The target is the phosphopantetheine attachment site from Actinoplanes.

Target sequence: MSELAEETVRAAWCEVLGVGEAAEDQNFFDLGGDSLMAIIFMERIESGLGIDFPMQALLMDGEYRAVLAECVALRAQTQG

Starting nanobody, numbered sequentially along the chain: EVQLVESGGGLVQAGGSLRLSCVASGIGANFNYAAWYRQPPGNERDWVATIVRSRTDYADSVKGRFTVSRDNAKNTLYLQMNSLEPEDTATYYCWDLYNDIWGQGTLVTVSS

All structures and binding effects described here are computed predictions, not measurements.

## Variant 1

The binder receives F31→L + D57→Y + Y98→L. F31 (CDR1) has no stable target contact, and D57 (CDR2) hydrogen-bonds to and rests against target Q77. Y98 (CDR3) lies against target E63, R65 and A66, with a hydrogen bond to E63 and a backbone hydrogen bond to R65.

The variant is a heavy loser in predicted binding, so the starting design remains the parent. No reliable pose emerges, leaving new contacts unknown. Leucine lacks tyrosine's ring and hydroxyl, a plausible but unisolated cause.

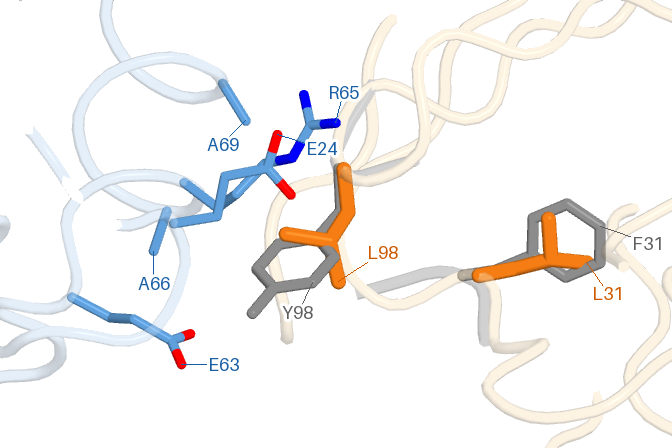
Y98→L and F31→L overlaid on the parent's pose near target E63, R65 and A66, with old side chains gray, new ones orange and target residues blue. Here and below, any dashes link polar atoms that lie close in one sampled model; some don't hold up in repeat predictions, and the text doesn't count them.

## Variant 2

Y33→K + R53→Q + Y98→W alters all three CDRs. Y33 (CDR1) hydrogen-bonds to target D61 and covers A66 and A69, R53 (CDR2) forms a salt bridge with target E70, and Y98 bonds to target E63.

Against the parent, predicted binding is far weaker, and the pose is uncertain. Glutamine cannot preserve the charge pair, and lysine probably covers the alanines poorly.

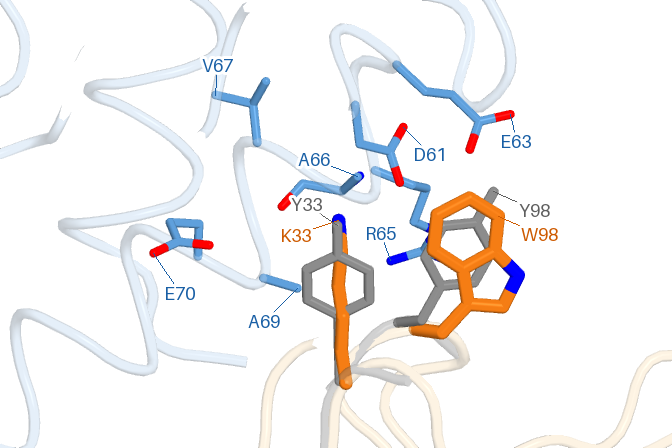
Y98→W and Y33→K overlaid on the parent's pose near target D61, E63, A66 and A69.

## Variant 3

In Y33→W + L97→D + D100→I, the ring over target A66 and A69 grows and two CDR3 residues change. L97 sits against target A69, V72 and A73, while D100 touches target M1 and hydrogen-bonds to its backbone.

With these substitutions, contact with the target should weaken sharply. The binder cannot be placed reliably. Burying aspartate against nonpolar side chains is a likely cost.

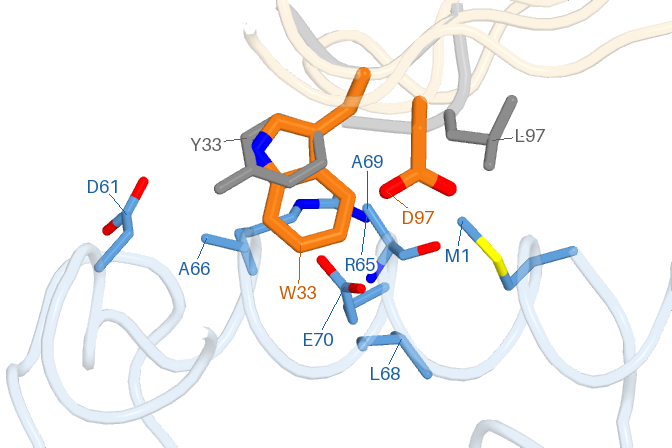
Y33→W and L97→D overlaid on the parent's pose near target A66, A69 and E70.

## Variant 4

T50→K + Y98→N replaces the CDR2 threonine touching target A73 and the tyrosine spanning target E63, R65 and A66.

The binder likely binds much more loosely, and no dependable complex is modelled. Lysine may be too long for the space beside A73, while asparagine lacks tyrosine's reach.

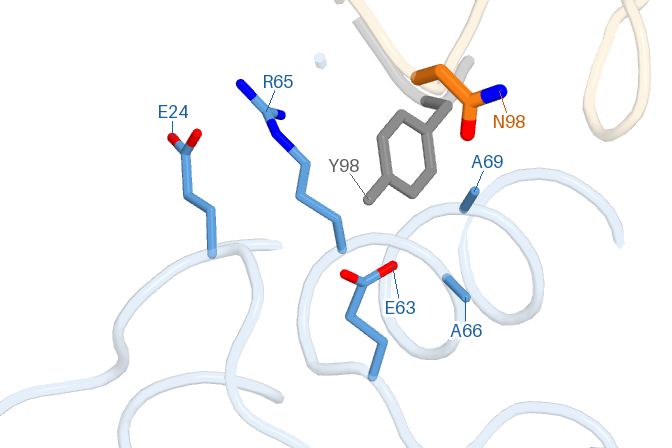
Y98→N overlaid on the parent's pose near target E63, R65 and A66.

## Variant 5

R55→F + D57→Y + L97→Y introduces aromatic rings. R55 (CDR2) forms a salt bridge with target E70, D57 bonds to target Q77, and L97 covers target A69, V72 and A73.

Recognition is predicted to deteriorate severely, with no trustworthy pose. The rings at 57 and 97 may crowd the target helix.

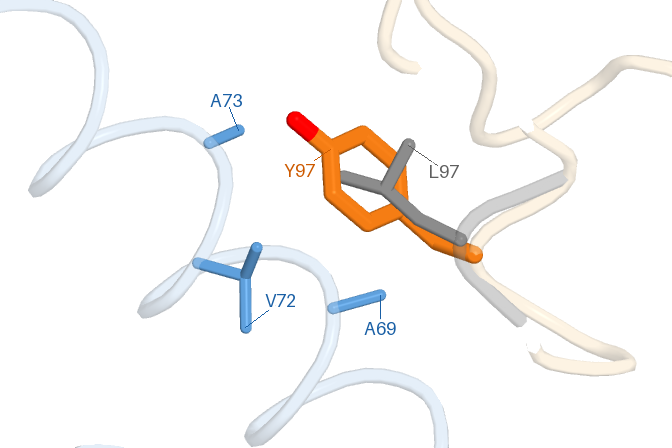
L97→Y overlaid on the parent's pose near target A69, V72 and A73.

## Variant 6

T50→S + R53→E + D57→N is confined to CDR2, where the original residues contact target A73, E70 and Q77, respectively.

This set loses heavily in predicted binding, and its contacts are unresolved. The charge reversal is the likeliest cause, since glutamate at 53 should repel target E70, though the milder substitutions may contribute.

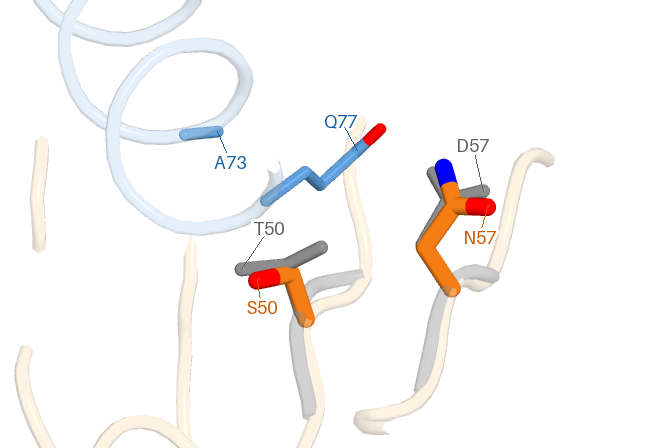
D57→N and T50→S overlaid on the parent's pose near target A73 and Q77.

## Variant 7

L97→Y + Y98→R changes the CDR3 pair that covers the target from E63 to A73.

Relative to the parent, computed binding is much weaker, and the binder finds no clear placement. Arginine could in principle pair with target E63, but would also approach target R65. Tyrosine at 97 may again be too bulky.

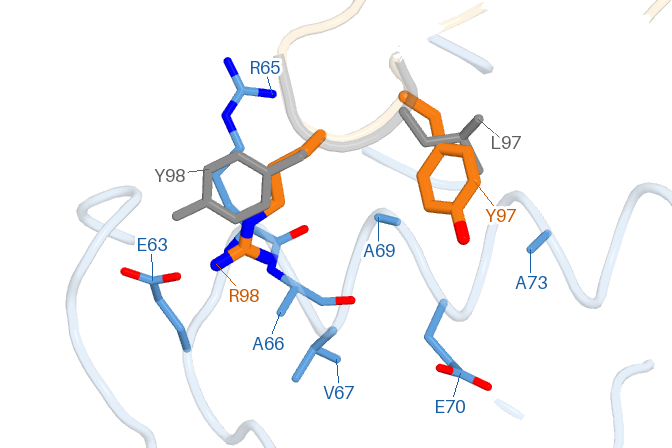
L97→Y and Y98→R overlaid on the parent's pose near target E63, R65, A69 and A73.

## Variant 8

Y33→P + T50→I + D100→E replaces residues that touch target D61, A66 and A69 (Y33), A73 (T50) and M1 (D100).

Contact with the target is expected to weaken greatly, and the pose is unreliable. Proline removes the aromatic surface and may distort the backbone, while isoleucine adds bulk beside A73.

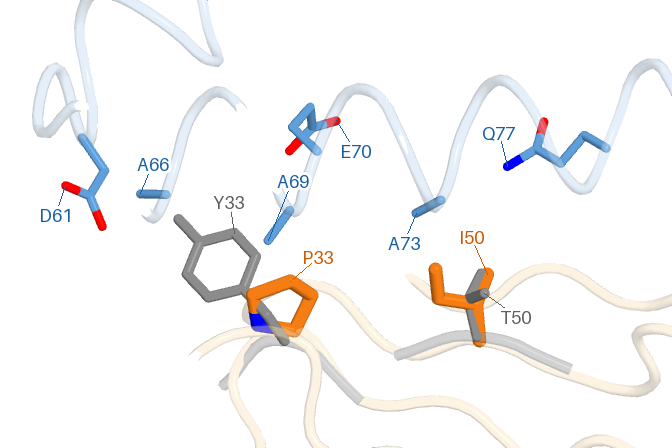
Y33→P and T50→I overlaid on the parent's pose near target A66, A69 and A73.

## Variant 9

Y33→K + T50→L + D100→P revisits those positions, which face target A66 and A69, A73, and M1, respectively.

Binding is likely far looser, with no credible pose. Any attraction between lysine and target D61 appears insufficient to offset the lost ring or the accompanying changes.

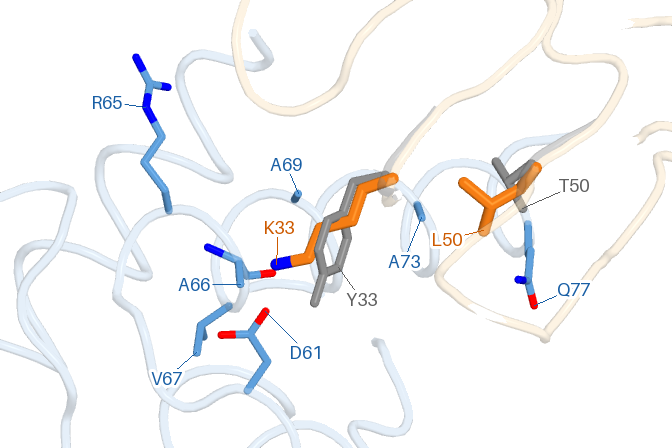
Y33→K and T50→L overlaid on the parent's pose near target D61, A66, A69 and A73.

## Variant 10

R53→I + L97→N + Y98→E replaces a salt-bridge partner of target E70, the leucine against target V72 and the tyrosine bonded to target E63.

Predicted recognition deteriorates sharply, and new contacts cannot be assigned. Each change is a plausible cost: a charge pair is lost, an amide faces a nonpolar patch, and an acid approaches E63.

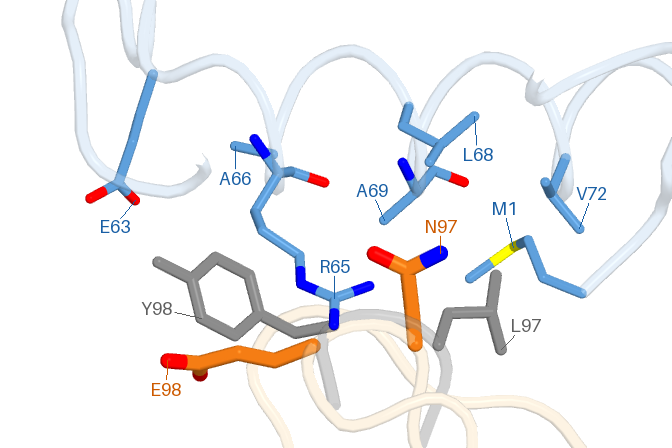
L97→N and Y98→E overlaid on the parent's pose near target E63, R65, A69 and V72.

## Variant 11

G28→D + D57→Y + L97→I combines a CDR1 position lacking stable target contact with those facing target Q77 (D57) and A69, V72 and A73 (L97).

The variant loses by a wide margin in predicted binding, without a settled pose. Isoleucine preserves leucine's size and hydrophobicity, so suspicion falls more on tyrosine at 57, also present in variants 1 and 5, or on losing the flexible glycine.

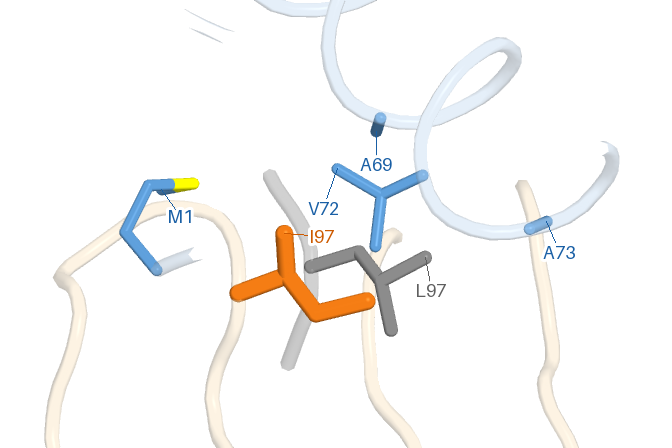
L97→I with target M1, A69, V72 and A73.

## Variant 12

L97→N + Y98→Q places amides at the CDR3 positions that cover target A69, V72 and A73, and E63, R65 and A66.

Compared with the parent, still the starting design, predicted binding is far weaker and the pose indeterminate. Hydrogen-bonding groups alone apparently cannot replace this pair's nonpolar surface.

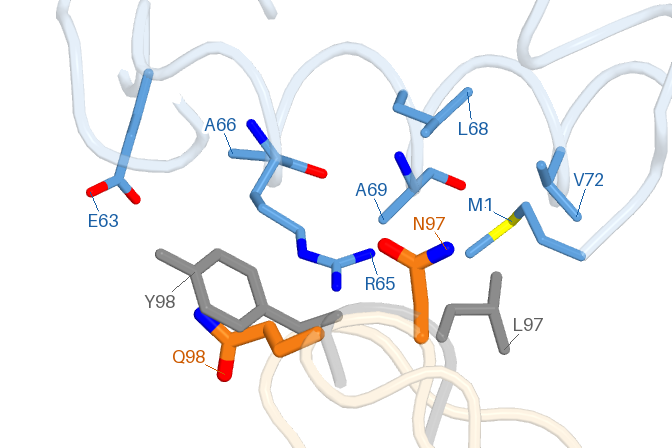
L97→N and Y98→Q overlaid on the parent's pose near target E63, R65, A69 and V72.

## Variant 13

Y33→W + R55→K + L97→I keeps each residue's chemical class. Y33 bonds to target D61 and covers A66 and A69, R55 pairs with target E70, and L97 meets target A69, V72 and A73.

Contact with the target should strengthen, and this variant becomes the parent. W33 still covers the alanines but now lies against E70 and hydrogen-bonds to it instead of D61. I97 retains leucine's partners, whereas K55 makes no lasting contact. Elsewhere, binder T50 gains packing and a hydrogen bond with target Q77, D57 loses its hydrogen bond to Q77, and Y98 reaches target A69.

The broader indole may explain the gain, although no substitution is isolated. The losses in variants 3 and 11 probably arose from the changes accompanying W33 and I97.

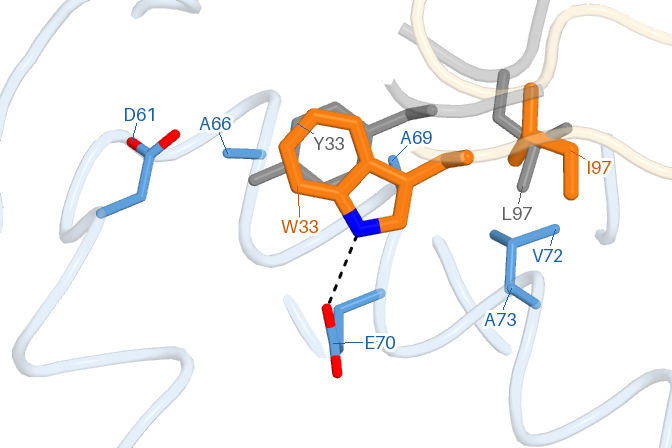
Y33→W and L97→I with target D61, A66, A69, E70, V72 and A73.

## Variant 14

V52→I + T56→P + I97→L alters two CDR2 residues and restores leucine against target A69, V72 and A73. V52 only grazes target E70, A73 and Q77, and T56 has no stable target contact.

The binder likely binds far more loosely than its new parent, and no reliable pose results. The earlier contacts do not explain this. Because leucine served in the starting design, distortion of CDR2, particularly by proline, is a reasonable inference.

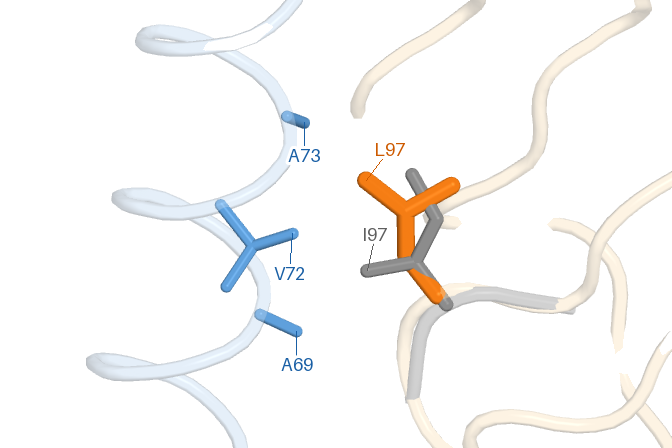
I97→L overlaid on the parent's pose near target A69, V72 and A73.

## Variant 15

D57→S + I97→F + D100→E is applied to the same parent, in which D57 rests against target Q77, I97 covers target A69, V72 and A73, and D100 only brushes target R65.

Recognition is predicted to deteriorate greatly, leaving the pose undefined. Phenylalanine, like tyrosine before it, may be too large at 97, though the other substitutions could share responsibility.

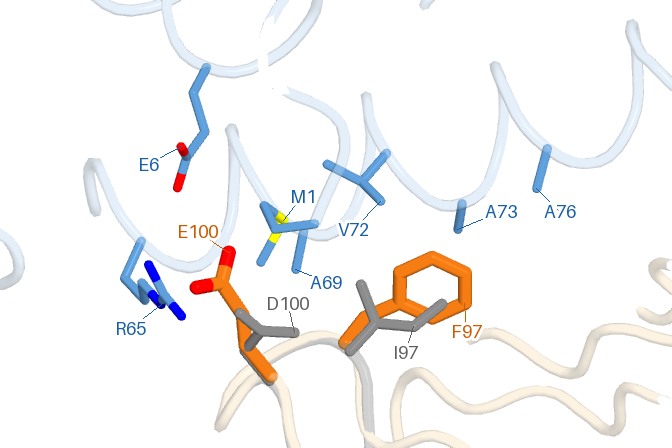
I97→F and D100→E overlaid on the parent's pose near target M1, R65, A69, V72 and A73.

## Variant 16

D57→N + N99→Y changes the aspartate against target Q77 and a CDR3 asparagine that scarcely reaches target R65.

The pair is a winner in predicted binding and is carried forward. N57 still lies against Q77, Y99 only skims R65, and binder T50 loses its hydrogen bond to Q77, so the contacts do not explain the gain. Removing a negative charge near an acidic target may help, but the substitutions cannot be separated. The tolerance of N57 here supports R53→E as the main cost in variant 6.

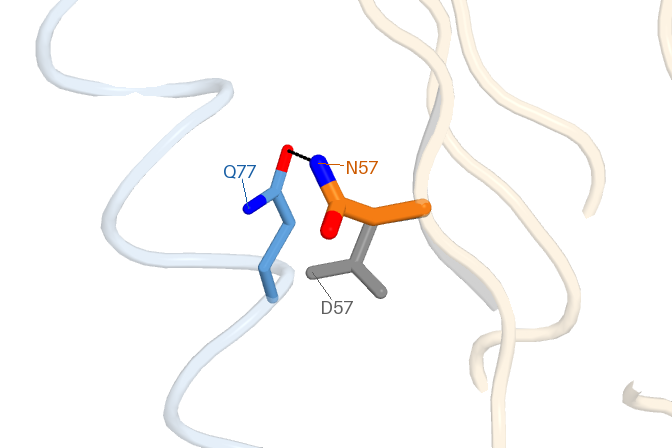
D57→N with target Q77.

## Final design

Variant 16 is the best overall, carrying Y33→W + R55→K + D57→N + L97→I + N99→Y. Its predicted binding is far better than that of the starting design, and its interface is modelled with moderate confidence.

Final sequence: EVQLVESGGGLVQAGGSLRLSCVASGIGANFNWAAWYRQPPGNERDWVATIVRSKTNYADSVKGRFTVSRDNAKNTLYLQMNSLEPEDTATYYCWDIYYDIWGQGTLVTVSS

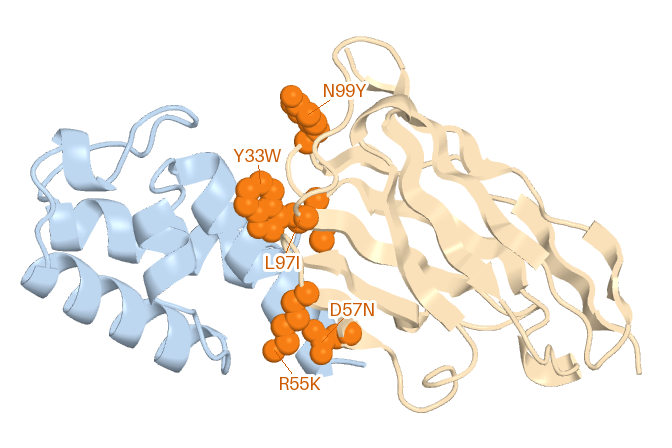
The final complex, with the target pale blue, the binder pale orange and side chains that differ from the start as orange spheres.

## What the predictions favor

The target mainly offers a helical face of small nonpolar residues (A66, A69, V72, A73) bordered by polar ones (E63, R65, E70, Q77). Because substitutions always came in groups, preferences at single positions are inferences.

The predictions favor an aromatic at binder position 33, with tryptophan covering target A66 and A69 and bonding to E70. Position 97 suits isoleucine or leucine against target A69, V72 and A73, and position 98 suits tyrosine, which combines packing with a hydrogen bond to target E63. Binder R53 supplies the salt bridge to target E70 and touches A57, whereas the salt bridge from position 55 appears dispensable.

Compact polar residues, T50 and N57, fit beside target Q77. Binder framework W47 contacts target Q77 and G80, W95 meets target V72, and D100 bonds to the target M1 backbone in the final model.

The predictions disfavor aromatic or polar residues at 97, larger side chains at 50, tyrosine at 57, lysine or proline at 33, proline at 56, and replacement of R53 or Y98.